The target is the response regulator MprA from Rosistilla.

Target sequence: MFDDIDRDIDPKPNNVPTILIADDDRDLVAAMTRRITHLGFRVTIAHDALSALVLIKRDRPDMIVLDIHMPAGNGMCVLEMLRSEWAWSRIPVVVVSGAATAPMIQRVRDDNAHFVPKSTGMWPKLQHHITQTLAPPMPEPVTV

Starting nanobody, numbered sequentially along the chain: EVQLVESGGGLVQAGGSLRLSCVASGIIPVNTIRAWYRQPPGNERDWVATIHASVTFSADSVKGRFTVSRDNAKNTLYLQMNSLEPEDTATYYCWDDEKNIWGQGTLVTVSS

Here is the predicted structure of the unmutated complex.
Amino acid sequence: MFDDIDRDIDPKPNNVPTILIADDDRDLVAAMTRRITHLGFRVTIAHDALSALVLIKRDRPDMIVLDIHMPAGNGMCVLEMLRSEWAWSRIPVVVVSGAATAPMIQRVRDDNAHFVPKSTGMWPKLQHHITQTLAPPMPEPVTV
Amino acid sequence: EVQLVESGGGLVQAGGSLRLSCVASGIIPVNTIRAWYRQPPGNERDWVATIHASVTFSADSVKGRFTVSRDNAKNTLYLQMNSLEPEDTATYYCWDDEKNIWGQGTLVTVSS
């Protein structure tokens, strides 16, 4: 019933930024997860647009990597909903796509998100946006 | 305790219309995400449409034919289904994110 929505959520340490990957390409998601985890960030995963929204609401990520072409919705609709909701309107978003047109890329930018093509060299561009947006993970401070 | 109850299903000819209702029997937070799913006979459950706040989106297979809406005063989620096709035959379920609950389902049968 809700297995696909809930089973990929890991407990989040308080001081480690979390990146949500919303993409239906399971091999690409696995590769991105390994690379992002090696940078020291936590990853949550959604394979469709509705699952992505549920995860964002339940555990607000520090950044979202968002595919436009997903089942159970459209990534542009997800971005629109994020920007229309006060609590989510400032979450950094990188949109990834293999088939974006120039007008689509401009819409992504007009909605205050970055665009990265799904092509050779995707990872260095994605890594650049991650490291420019998020501070490296740090140990949780001891409170007195 | 909150329960969801779907209604409005039935037998309809291809090209016809139905409106499904999902009534909640308790308080559901206004910021919830609500959705319709369907399960065709012998198949897995498929997502149909989602609503959060005033923004909606739907599966490509129903886009332009199905409309999700809600009436917060009546605690009711709606699915207006137009231009029905035999492939729309399924048990339709409503779902609420905040309470993580499903309704019991309502059967829609579209005859050719």

All structures and binding outcomes here are computed predictions, not measurements.

Problem: The binder's N31, in CDR1, only grazes the target's K57. Does N31H strengthen or weaken the predicted complex?

Solution: It weakens it. The variant has no reliable modelled pose, so contacts cannot tell us why. N31 stays.

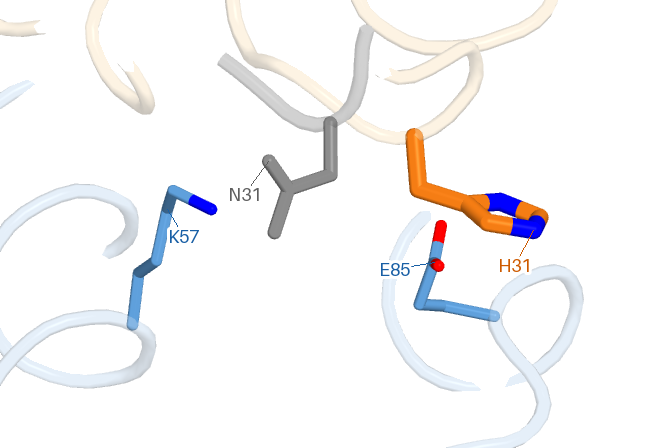
N31H near target K57 and E85, with the old side chain in gray, the new one in orange and target residues in blue. These views use one predicted model apiece and draw its polar contacts as dashes; the text counts only contacts that most of the models share.

Problem: The binder's T50, in CDR2, rests against target L50, while its N100, in CDR3, brushes target R58. How is binding expected to respond to T50D with N100M?

Solution: It is likely impaired, and no clear pose emerges. A charge beside a leucine may be costly, but this step cannot separate the two mutations.

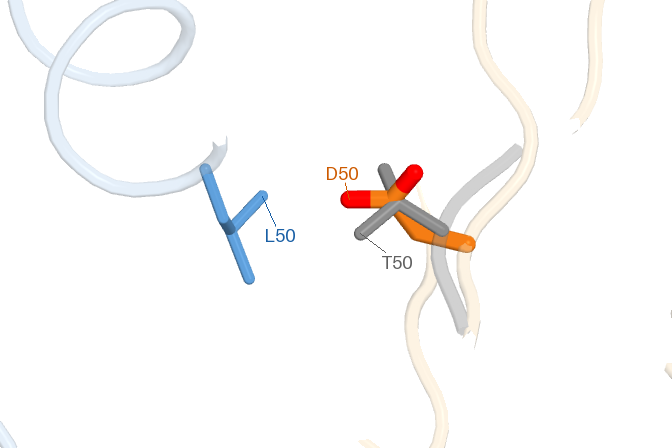
T50D beside target L50, with the variant laid onto the earlier design's pose.

Problem: In CDR1, I33 packs against target L53, V54 and K57. In CDR3, D97 touches target V54 and forms salt bridges with K57 and R58. What happens to predicted affinity with I33Y and D97L?

Solution: It holds about steady, but the nanobody docks differently. Both new side chains lie against target Q127, and Y33 hydrogen-bonds to target H128. That says little about their fit at the original site, and neither is kept.

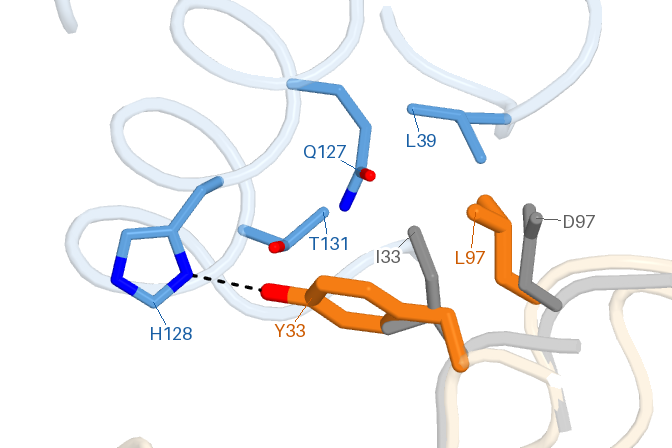
I33Y and D97L with target L39, Q127, H128 and T131, the old binder laid onto the new pose.

Problem: N31D adds a negative charge where the binder skims target K57, and D97N removes the one paired with target K57 and R58. Would ordering this pair be expected to give me a better binder?

Solution: No, a worse one is predicted. Without a dependable pose, the cause remains open.

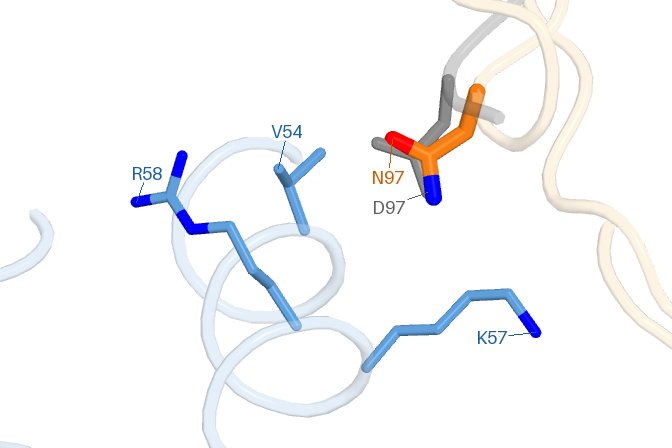
D97N with target V54, K57 and R58.

Problem: N31Y enlarges a residue at the fringe of target K57, while I33V trims the side chain lying on target L53, V54 and K57. Do they strengthen or weaken the modelled complex?

Solution: They weaken it, leaving the placement uncertain. Valine may fill the space against the helix less well, though the tyrosine could also be responsible.

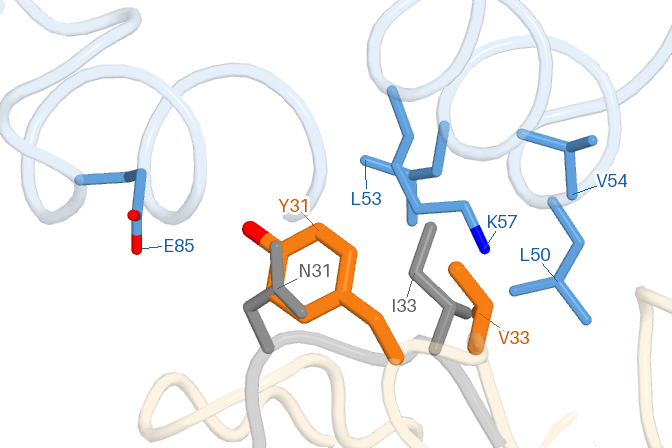
I33V and N31Y with target L50, L53, V54, K57 and E85.

Problem: T50S takes a methyl group from the residue touching target L50, and N100D puts an acid where the binder just reaches target R58. What is the expected outcome?

Solution: Binding is likely impaired. An acid near an arginine looks attractive on paper, but there is no trustworthy pose to show a pairing or explain the loss.

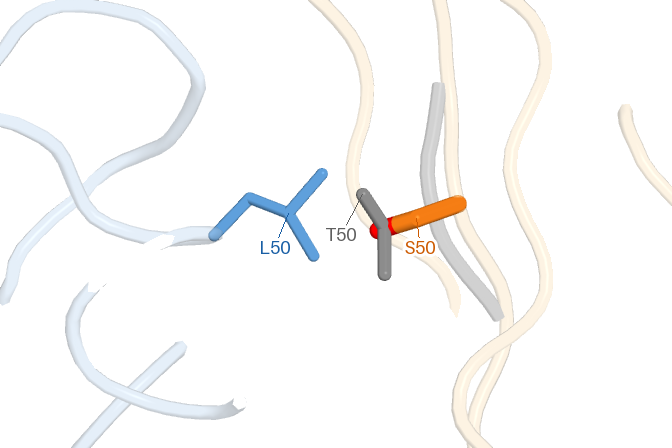
T50S beside target L50, with the variant placed on the earlier design's pose.

Problem: I33L moves a branch in the side chain that meets target L53, V54 and K57. How does predicted affinity change?

Solution: It falls, and the binder has no settled pose. Leucine matches isoleucine in size and greasiness, so shape probably matters against this helix. The starting nanobody remains the best design so far.

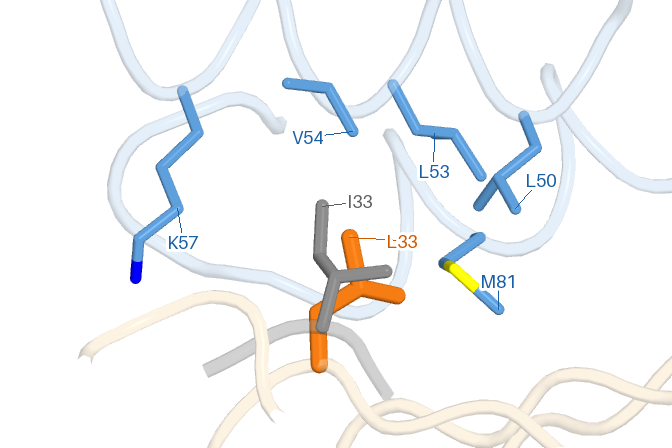
I33L with target L50, L53, V54, K57 and M81.

Problem: The binder's F57, in CDR2, sits against target A49, L53, G73, C77 and M81. Would ordering F57M be expected to give me a better binder?

Solution: Yes, a far better one is predicted, and it becomes the best design so far. M57 keeps all those partners except L53. Binder V55 gains target E80, while binder T50 and D97 lose their packing on target L50 and V54, respectively. Flexible methionine plausibly settles into this largely nonpolar patch more comfortably than a rigid ring.

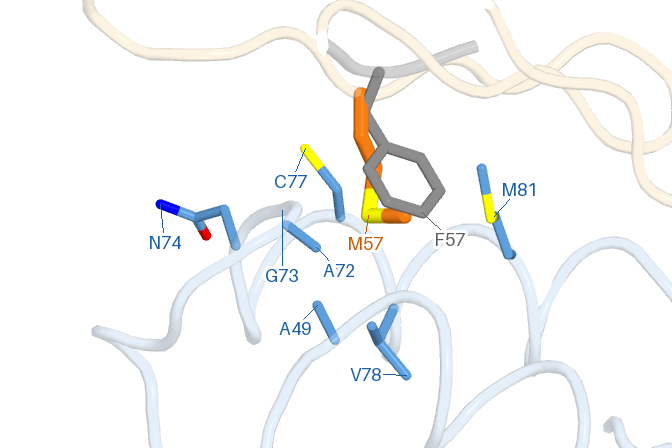
F57M among target A49, A72, G73, N74, C77, V78 and M81.

Problem: In CDR2, V55 now touches target E80 and M81, and M57 nestles against target A49, G73, C77 and M81. Do V55Y and M57K strengthen or weaken the predicted complex?

Solution: They weaken it greatly, with no convincing pose, and both are dropped. Burying lysine's charge in the methionine's nonpolar patch is a likely cause, although the bulky tyrosine may contribute.

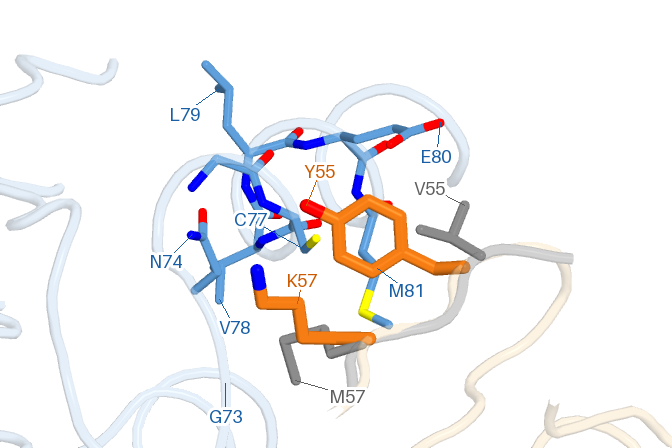
M57K and V55Y near target G73, C77, E80 and M81, with the variant laid onto the earlier design's pose.

Problem: The binder's T32, in CDR1, makes only glancing contact with target K57, and its V55 leans on target E80 and M81. What is the expected outcome of T32P with V55K?

Solution: Binding is likely improved, and both mutations carry forward. P32 still just grazes K57, while K55 lies along target M81 and S84. Binder N31 gains a backbone hydrogen bond to target K57, and binder H52 loses target M81. Proline may steady the loop, and lysine's long stem may suit M81, but neither can take the credit alone.

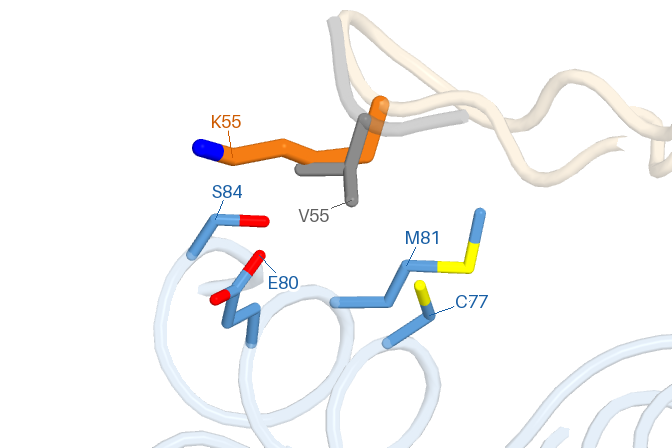
V55K with target C77, E80, M81 and S84.

Problem: Binder I33 covers target L53, V54 and K57, while binder D97 has a salt bridge to target K57 and a backbone hydrogen bond to R58. What do I33H and D97E do to predicted affinity?

Solution: It falls sharply, no reliable pose remains, and the pair is discarded. Polar histidine is probably a poor match for the leucine and valine opposite, though the longer acid may also fit badly.

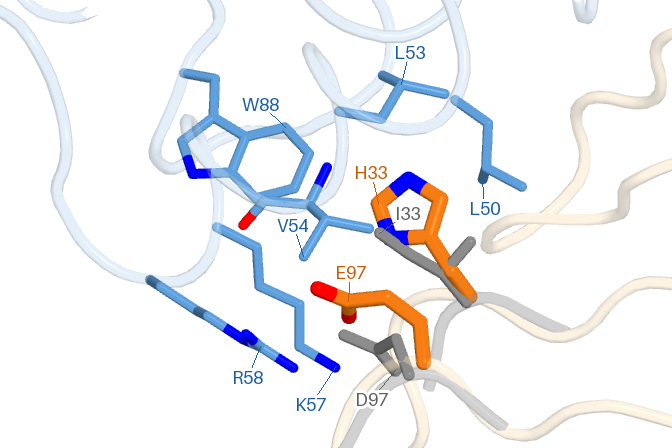
D97E and I33H near target L53, V54, K57 and R58, with the variant placed on the earlier design's pose.

Problem: In CDR2, H52 rests on target W88, and T56 lightly touches target M81. Would ordering H52F with T56S be expected to give me a better binder?

Solution: Yes, a better one is predicted, and both join the best design so far. F52 reaches target L53, M81, E85 and W88, while S56 only skims target C77 and M81. Target E85 also gains a hydrogen bond from binder N31 and packing from binder A53. The contacts suggest that phenylalanine fills a hydrophobic hollow, but this step does not isolate it.

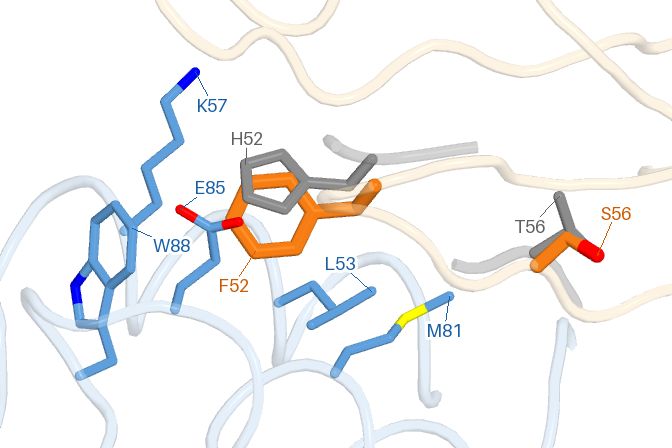
H52F and T56S with target L53, K57, M81, E85 and W88.

Problem: Binder K55 lies against target M81, and binder D97 both packs against target K57 and pairs with its charge. Do K55Q and D97F strengthen or weaken the modelled complex?

Solution: They weaken it severely and are not kept. There is no credible pose to inspect. A large ring at 97 might crowd the target helix, or losing the lysine might matter.

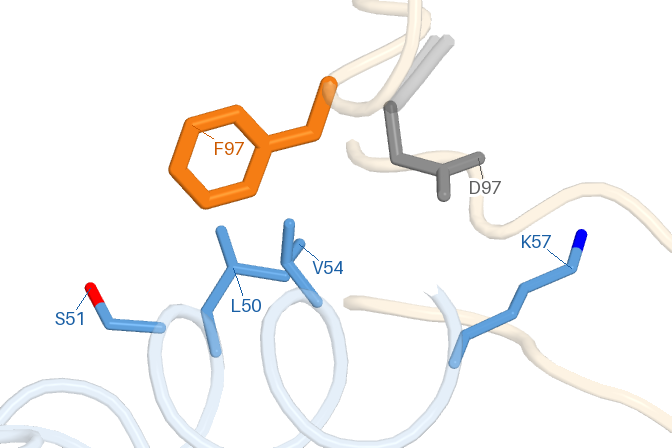
D97F with target L50, S51, V54 and K57.

Problem: Binder N31 has a backbone hydrogen bond to target K57 and another hydrogen bond to target E85. Binder D97 holds its salt bridge to K57. What is the expected outcome of N31D with D97S?

Solution: Binding is likely impaired, so neither stays. D31 puts a negative charge near the negative E85, and S97 touches target V54 in place of the salt bridge. Binder T50 and F52 pick up target L50 and K57, respectively, but that apparently cannot offset the combined changes.

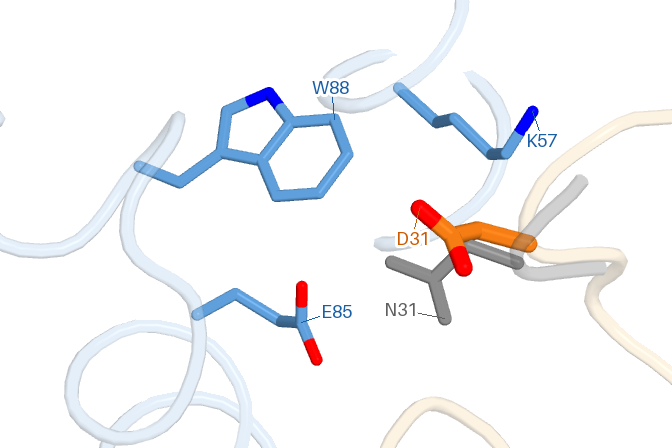
N31D with target K57, E85 and W88.

Problem: The binder's W95, in CDR3, presses on target L50. How does predicted affinity change with W95Y?

Solution: It holds about steady, and W95 is retained. Y95 loses L50 and only brushes target V54, while binder D97 gains packing on V54, perhaps compensating for the smaller ring.

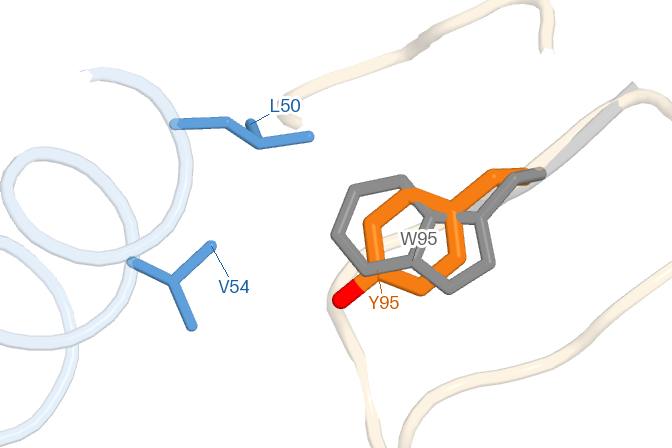
W95Y with target L50 and V54.

Problem: Binder N31 hydrogen-bonds to target K57 and E85, and binder F52 sits among target L53, M81, E85 and W88. Would ordering N31K with F52P be expected to give me a better binder?

Solution: No, a far worse one is predicted, with no well-defined pose, and both are dropped. Proline removes the aromatic ring and may distort CDR2, while lysine brings a positive charge near target K57. Either could hurt.

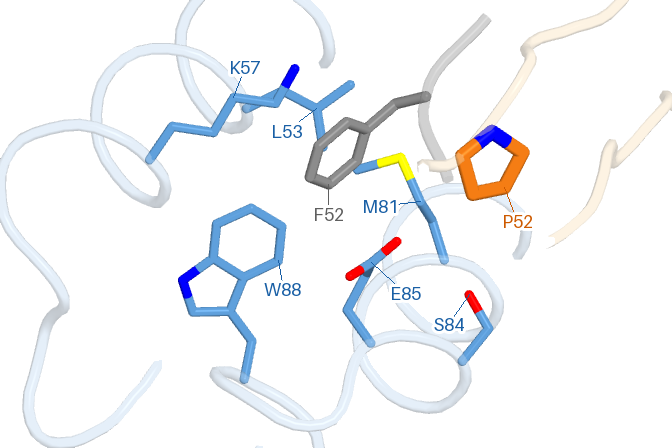
F52P with target L53, K57, M81, S84, E85 and W88.

Problem: N31D changes the residue hydrogen-bonded to target K57 and E85, while S56T restores threonine at a spot that grazes target C77 and M81. What is the expected outcome?

Solution: Binding is likely comparable, and the best design so far is unchanged. D31 keeps the backbone bond but sits near the like charge of E85, binder F52 loses E85, and T56 remains peripheral. Unless the mutations offset each other, both seem tolerable, which suggests that the earlier loss with N31D and D97S involves the serine.

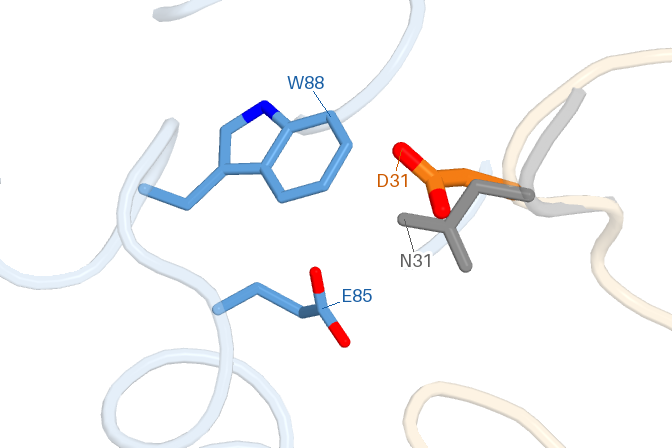
N31D with target E85 and W88.

Problem: Binder D97 packs against target K57 and forms a salt bridge with it. How is binding expected to respond to D97P?

Solution: It is likely comparable, and D97 stays. P97 lies against target L50 and V54. Target K57 finds other partners in the binder: a backbone hydrogen bond with V30 and packing from F52 and E98. The salt bridge appears replaceable when other contacts make up for it.

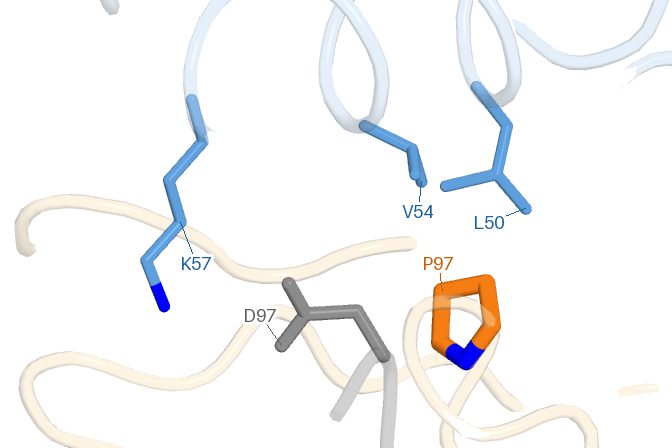
D97P with target L50, V54 and K57.

The best design overall carries T32P, H52F, V55K, T56S and F57M. It is predicted to bind far better than the starting nanobody, with a confidently modelled interface.

Final sequence: EVQLVESGGGLVQAGGSLRLSCVASGIIPVNPIRAWYRQPPGNERDWVATIFASKSMSADSVKGRFTVSRDNAKNTLYLQMNSLEPEDTATYYCWDDEKNIWGQGTLVTVSS

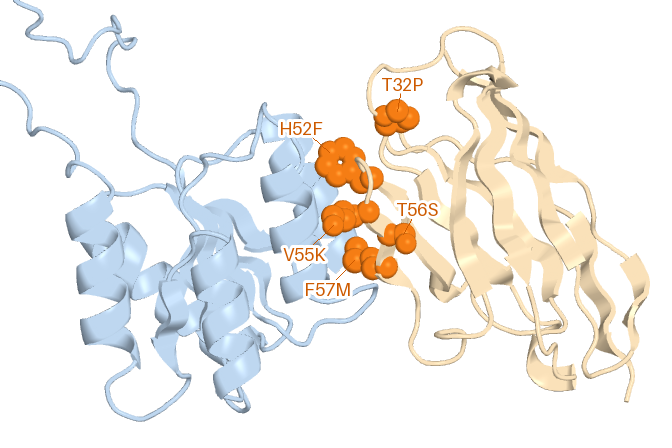
The whole final complex, with the target in pale blue, the binder in pale orange and the side chains that differ from the start as orange spheres.

For this target, the predictions favor well-shaped hydrophobic side chains against the helices bearing L50, L53, V54 and M81. The clearest case is methionine at binder position 57, reaching target A49, G73, C77 and M81. Isoleucine is favored at 33, where even leucine does worse, and phenylalanine at 52, introduced alongside S56, spans target L53, M81, E85 and W88. The binder's framework residues Y37 and W47, never varied, cover target L50 and the A72–G73 loop, respectively. Position 95 accepts tryptophan or tyrosine.

Around that core, the favored design has N31 hydrogen-bonding to target K57 and E85, the P32 and K55 pair, and D97 bridging to target K57, though proline serves about as well at 97. The predictions argue against histidine at 31. With less certainty, because these mutations come in pairs, they also argue against a charge at 57, proline at 52, histidine or valine at 33, aspartate or serine at 50, and phenylalanine or serine at 97.